Reshaping a nanobody against ribosomal protein uL23

The starting design is a nanobody modelled against a largely nonpolar patch of the large ribosomal subunit protein uL23 from Desulfobulbales. All structures and binding effects described here are computed, not measured in a laboratory.

The target sequence is: MKNIYSVLQGPCLTEKAALMQEENGKIVFKVHRKANKIEVKNAVELMFNVKVKDVKTVTLRGKKKRVGKTVGFTNDWKKAYVTLSEGTINFADEL

The starting binder is: DVQLQASGGGSVQAGGSLRLSCVASQNLLSLLTIGWYRQVPGSQRERVALIYKRLLIYAGSVEGRFTISRDNAKNSIYLQMNNLKPEDSAVYYCRAIGSGEYWGQGTQVTVSS

Here is the predicted structure of the unmutated complex.
Amino acid sequence: MKNIYSVLQGPCLTEKAALMQEENGKIVFKVHRKANKIEVKNAVELMFNVKVKDVKTVTLRGKKKRVGKTVGFTNDWKKAYVTLSEGTINFADEL
Amino acid sequence: DVQLQASGGGSVQAGGSLRLSCVASQNLLSLLTIGWYRQVPGSQRERVALIYKRLLIYAGSVEGRFTISRDNAKNSIYLQMNNLKPEDSAVYYCRAIGSGEYWGQGTQVTVSS
Repeated sequence: MKNIYSVLQGPCLTEKAALMQEENGKIVFKVHRKANKIEVKNAVELMFNVKVKDVKTVTLRGKKKRVGKTVGFTNDWKKAYVTLSEGTINFADEL
Repeated sequence: DVQLQASGGGSVQAGGSLRLSCVASQNLLSLLTIGWYRQVPGSQRERVALIYKRLLIYAGSVEGRFTISRDNAKNSIYLQMNNLKPEDSAVYYCRAIGSGEYWGQGTQVTVSS
């Protein structure tokens, strides 16, 4: 991708992702579907001032949606599982 | 370009409090992250507190003592710093990431024993 600032789209906050973080120290992000592992590493390091040890990505298929009488699909999306070598990222909810 | 104006620094004794403010020239909701970094001379800037979407991220050394917040109507973020320690002394910078990376000018915080 040409724009590193569009690589990270948000945290992934499922119960499975929270368990993965607690058990394995892997932080889960929603990332742009065209992002590769190197782009994810660079974006995380830039955004959070940490050092990344490893990135694994999984592309997930968009879901079927019905809006009135029209049927469409949400876009495919990508998860990234990020392991840090330096620093920490611990999320808290904004009140 | 996003312009950031930080203020609120000063000198306090250990155990005191300060509140930093940062005003952005754009709607905060258009930004991916906005938050606070600090730098002691001779060291790299370190993350203090960050708003990432609707999630907050604190450095471990400030958790429980510092609170980041925002006022979207005023395009402003704040850092409430309580129970300040001498090691919190630094220049504090406001930083935003949106279409690019943007830094404000620093505001000095000095905590004496």

Residues are numbered sequentially along each chain, without an antibody scheme. In the binder's CDR2, Y52 lies against target G10, P11, F29, M47, F48 and F91, with binder L50, L55 and I57 alongside. CDR1 residues L32 and T33 touch target M47, while CDR3 reaches target Y5, L46 and M47. Framework residues Y37 and R47 hydrogen-bond to the target backbone. Each mutant is built from and compared with the incumbent, the best design so far.

With L56V and R95I, the predicted affinity falls sharply, and the mutant cannot be placed reliably. In the incumbent, L56 pairs backbones with target A92, and R95 hydrogen-bonds to the backbone of target L46 and M47. Valine can still pair backbones, but isoleucine has no side-chain donor, making R95I the likelier cause.

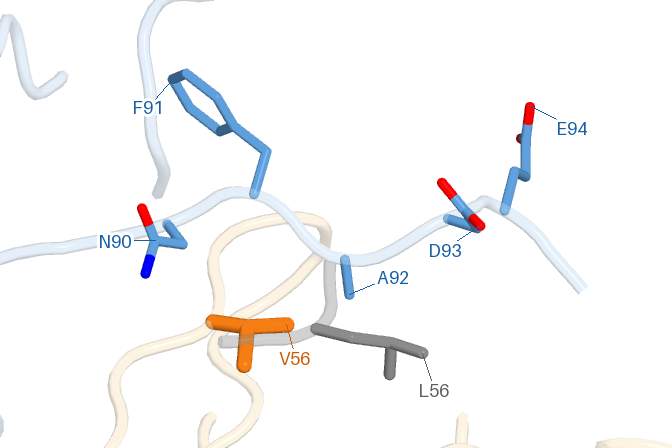
L56V near target A92, D93 and E94, with the old side chain gray, the new one orange and the target blue. Throughout, dashed lines are the polar contacts of just the one model drawn; the text goes by what most predictions agree on, which may be fewer bonds.

The R54N, R95I form is predicted to grip the target far less tightly, again without a dependable placement. Binder R54 only grazes target D93 and E94, so suspicion stays on the shared loss of R95.

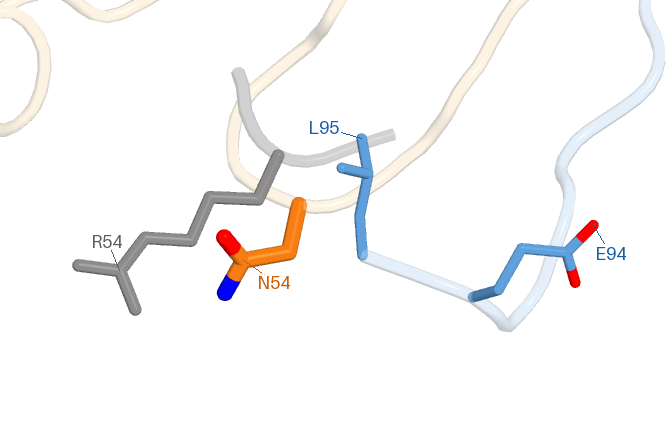
R54N beside target E94 and L95.

Computed binding with I57S and G100P worsens, and the binder's position becomes uncertain. Serine offers little to replace the nonpolar contact of I57 with target F48 and F91. Proline may also constrain CDR3 where G100 brushes target Y5.

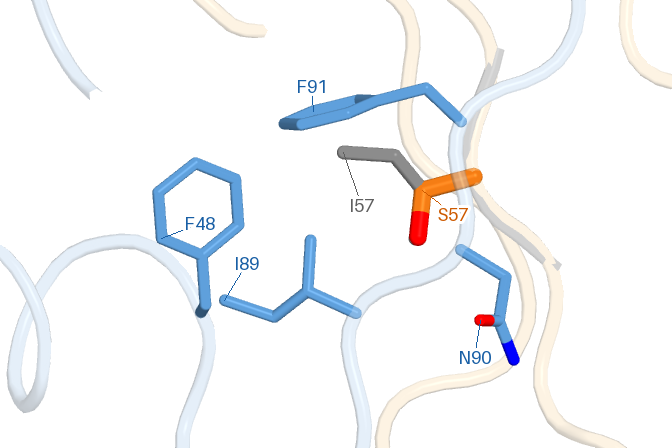
I57S overlaid on the incumbent's pose, near target F48 and F91.

Swap in L32F and L55D and the modelled binder ends up much weaker, with no settled pose. Binder L32 normally touches target M47, and L55 rests on target P11, L13 and F91. Either added bulk at 32 or a charge among those nonpolar groups could be responsible.

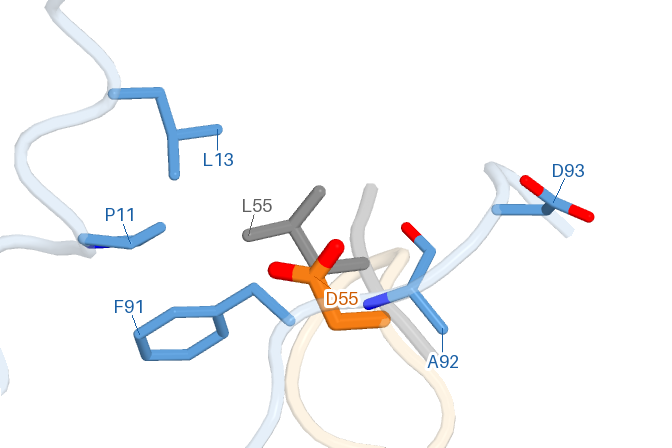
L55D near target P11, L13 and F91.

For the T33L, I57L mutant, binding is expected to improve. Binder L33 keeps threonine's contact with target M47 and also reaches F48. Binder L57 retains target F48 and F91 while adding I89 and N90. Leucine branches farther from the backbone than either original residue, which may help it spread over this patch. Both replacements pass into the new incumbent.

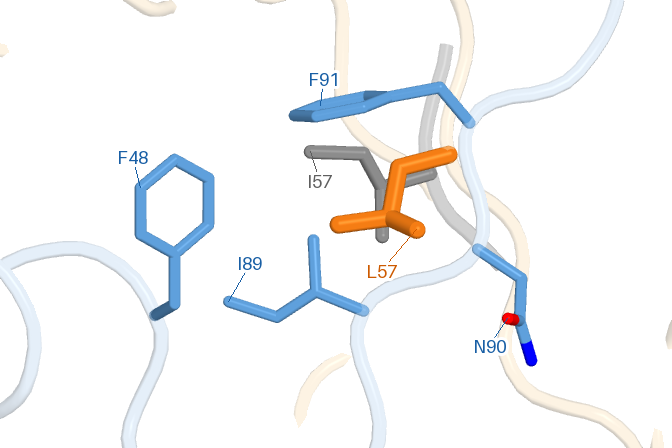
I57L beside target F48, I89, N90 and F91.

With L57F and E101N, the computed affinity drops. Binder F57 still touches target I89, N90 and F91 but loses F48, suggesting that a flat ring fits less well than leucine. Binder N101 stays against target Y5, as glutamate does.

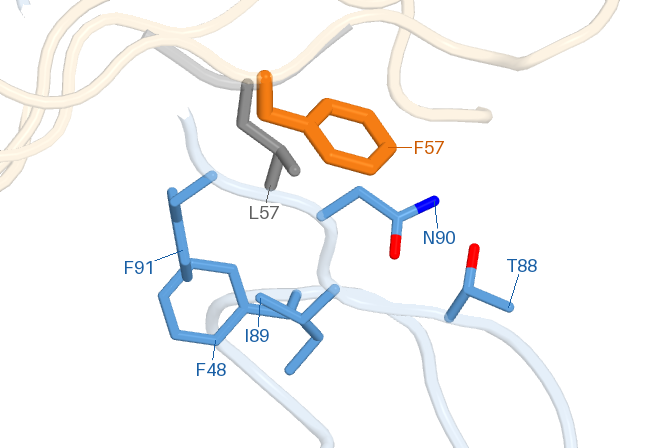
L57F near target F48 and T88 through F91.

The L33T, Y58K form is predicted to hold the target less tightly. Restoring threonine gives up target F48, while binder position 58 makes no lasting contact with either side chain. Despite small gains elsewhere, binder L57 loses target N90 and S99 loses its backbone hydrogen bond to target N3. This supports leucine at 33, although Y58K could act indirectly.

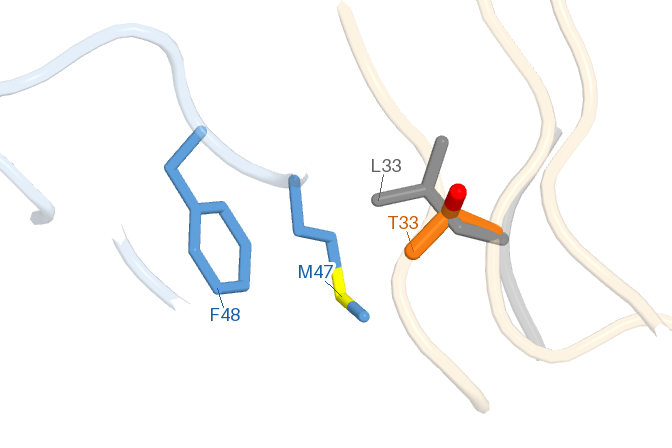
L33T beside target M47 and F48.

Modelled binding with L56I and L57Y worsens greatly. Binder position 56 loses its backbone pairing with target A92, and Y57 merely skims target T88 and N90, abandoning leucine's seat on F48 and F91. Tyrosine may be too large here and displace its neighbor too.

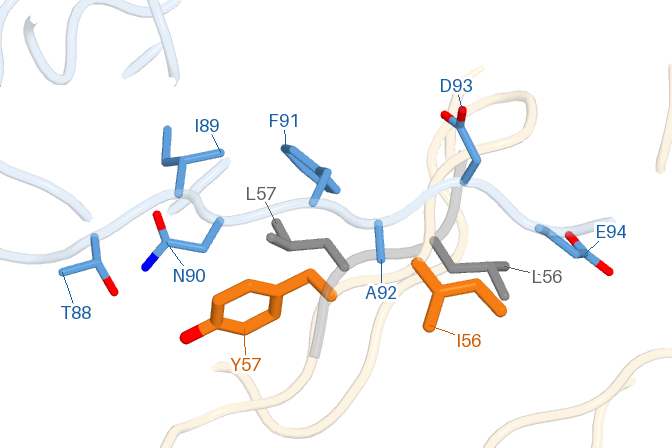
L56I and L57Y along target T88 through E94.

Swap in L33N and L57E and the binder is predicted to be weaker. Both positions lose target F48, although E57 gains a hydrogen bond to the backbone of target N90. Contacts with target L8 and N3 also disappear. Polar side chains seem poor substitutes for leucine beside the target's aromatic ring.

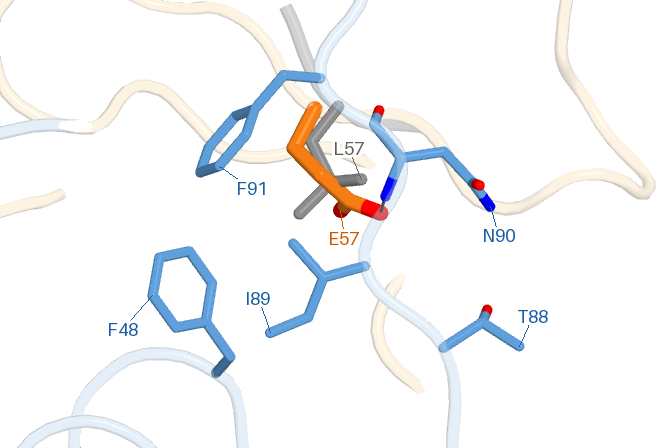
L57E near target F48, I89, N90 and F91.

For the L57Y, R95Q mutant, predicted binding deteriorates severely, leaving no trustworthy pose. Tyrosine may again disturb the packing on target F48 and F91, and glutamine, shorter than arginine and uncharged, may not sustain its bonds to target L46 and M47.

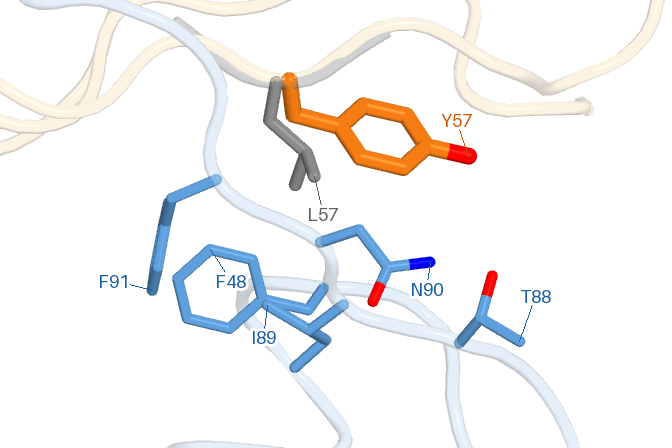
L57Y overlaid on the incumbent's pose, near target F48 and F91.

With L32F and L33G, the modelled affinity falls steeply, and no clear arrangement emerges. The incumbent's leucines together cover target L8, M47 and F48. Glycine strips away part of that cover and may loosen CDR1, while phenylalanine may crowd it.

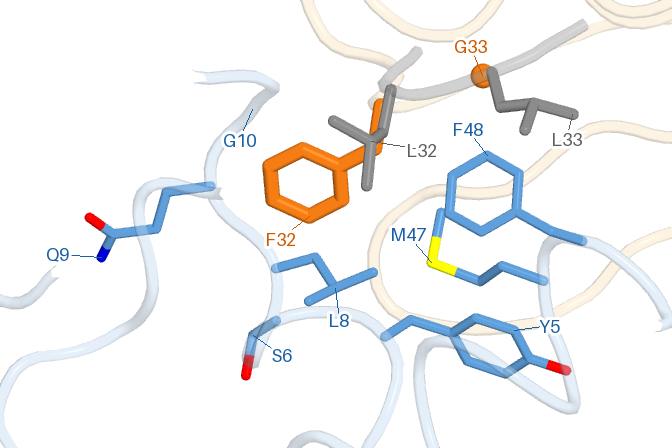
L32F and L33G near target L8, M47 and F48.

The L55N, L56I form is predicted to grip about as tightly as the incumbent, which stays. Binder N55 keeps target L13 and F91 but loses P11. Binder I56 retains its backbone bond with target A92, adds pairing with D93 and touches target L95, so gains may offset losses. This tolerance of L56I points toward L57Y as the trouble in their earlier combination.

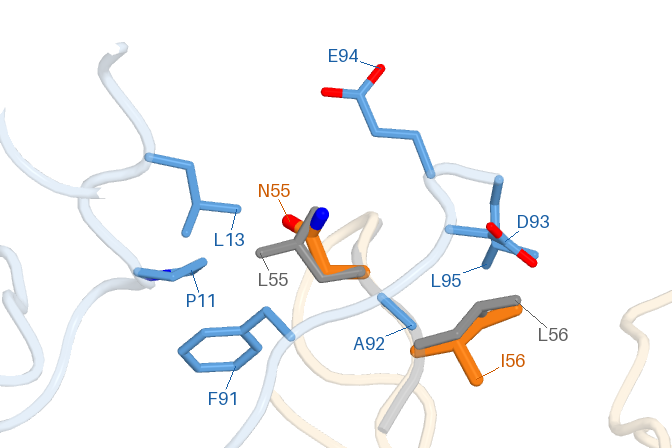
L55N and L56I near target P11, L13 and F91 through L95.

Swap in Y52Q and R95V and the computed binder ends up far weaker, its placement unresolved. Glutamine lacks the ring that Y52 spreads across the patch while hydrogen-bonding to the backbone of target G10. Valine cannot reproduce arginine's bonds to target L46 and M47. Either loss might suffice.

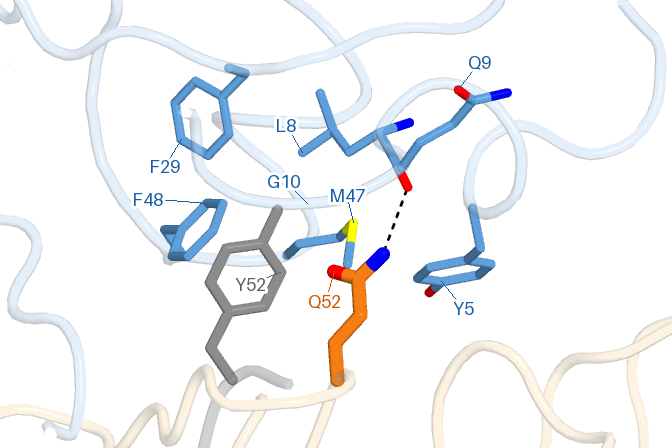
Y52Q among target G10, F29, M47 and F48.

For the I51S, S99D mutant, binding is expected to deteriorate. Binder position 99 loses its backbone bond to target N3 and only brushes Y5. Binder position 51 has no persistent target contact before or after, yet Y52 loses target F29 and Y37 its bond to target M47. Serine may give CDR2 less internal support.

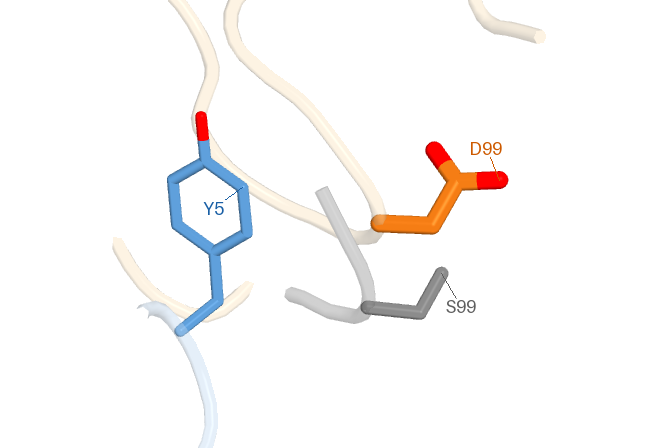
S99D beside target Y5.

With Y52S and R54Y, the predicted affinity plunges, and the model offers no reliable complex. Serine is too small to span the surface from target P11 to F48, whereas binder R54 hardly engages target D93 and E94. Removal of the central ring is the more plausible cause.

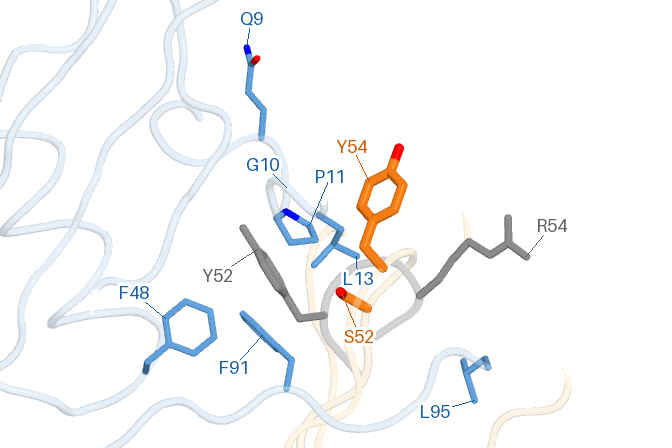
Y52S and R54Y overlaid on the incumbent's pose, near target P11, F48, F91 and L95.

The R54N, S99D form is predicted to grip more tightly and becomes the incumbent. Where arginine only grazes the target, N54 pairs backbones with target L95. Binder D99 keeps the backbone bond to target N3, while Y37 gains packing on target N49 and L56 on target D93. Asparagine may favor a loop shape suited to the target's tail, though neither replacement is tested alone. Their earlier setbacks probably owe more to their partners, R95I and I51S.

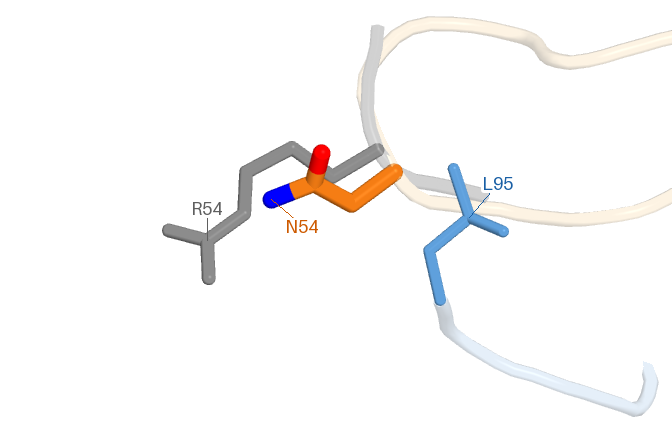
R54N beside target L95.

Computed binding with G98L and G100V worsens greatly. Both glycines lightly touch target Y5, a contact that V100 keeps and L98 loses. Binder L32 loses target L8 and Q9, and I51 loses target L95, although R70 gains a salt bridge to target E94. These shifts hardly explain so large a decline, and CDR3 may simply need glycine's flexibility.

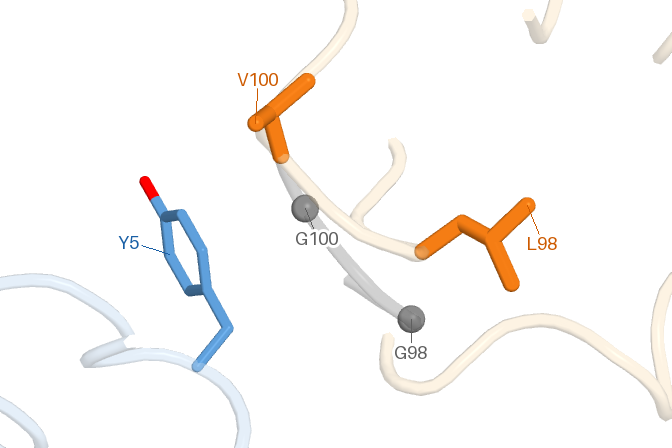
G98L and G100V near target Y5.

Swap in K53D and L56I and the mutant is predicted to bind much like the incumbent, so neither is kept. Binder position 53 touches target P11 with either charge. Binder I56 preserves leucine's contacts with target D93 and L95 and adds backbone pairing with A92, while binder L32 loses target Q9.

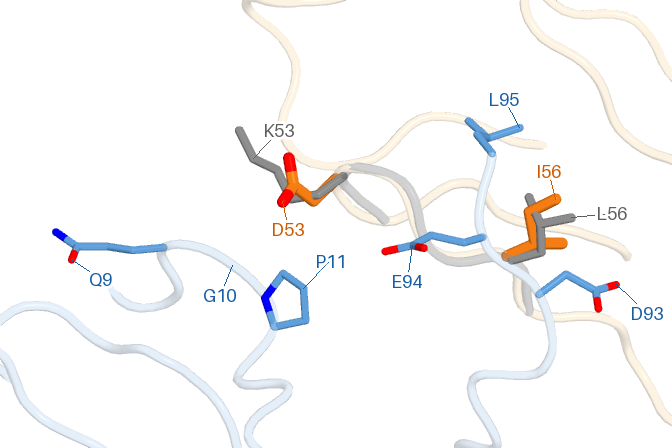
K53D and L56I near target P11, D93 and L95.

The best design carries T33L, R54N, I57L and S99D. It is predicted to bind far better than the start, with moderate confidence in the modelled interface.

Its sequence is: DVQLQASGGGSVQAGGSLRLSCVASQNLLSLLLIGWYRQVPGSQRERVALIYKNLLLYAGSVEGRFTISRDNAKNSIYLQMNNLKPEDSAVYYCRAIGDGEYWGQGTQVTVSS

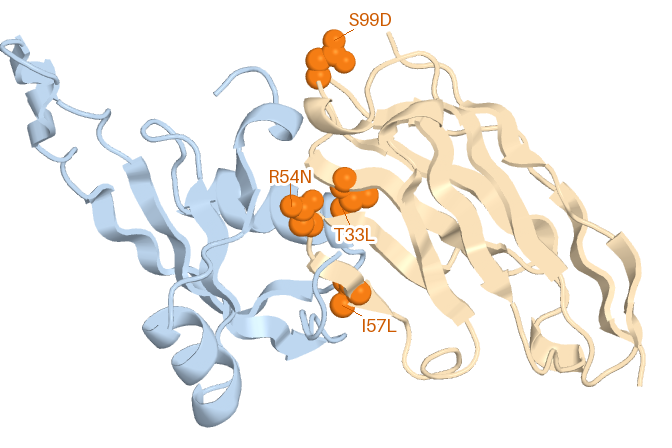
The whole final complex, with the target pale blue, the binder pale orange and the side chains that differ from the start as orange spheres.

The predictions favor a binder that covers target M47, F48 and F91 with well-fitted nonpolar groups: tyrosine at binder position 52, surrounded by leucines at 32, 33 and 57. Around this core they favor hydrogen bonds to the target backbone, from binder R95 to target L46 and M47, and from the backbones of binder N54 and L56 to the target's tail. Binder D99 is compatible with a backbone bond to target N3. In the combinations tried, the binder also tolerates aspartate at 53, asparagine at 55 and isoleucine at 56.

Because the replacements come in pairs, the cautions for individual binder positions remain inferences. The predictions argue against removing Y52 or R95, putting aromatic or polar side chains at 57, or using small or polar residues at 33. They also disfavor phenylalanine at 32, serine at 51, aspartate at 55, and bulky or rigid replacements for the CDR3 glycines at 98 and 100.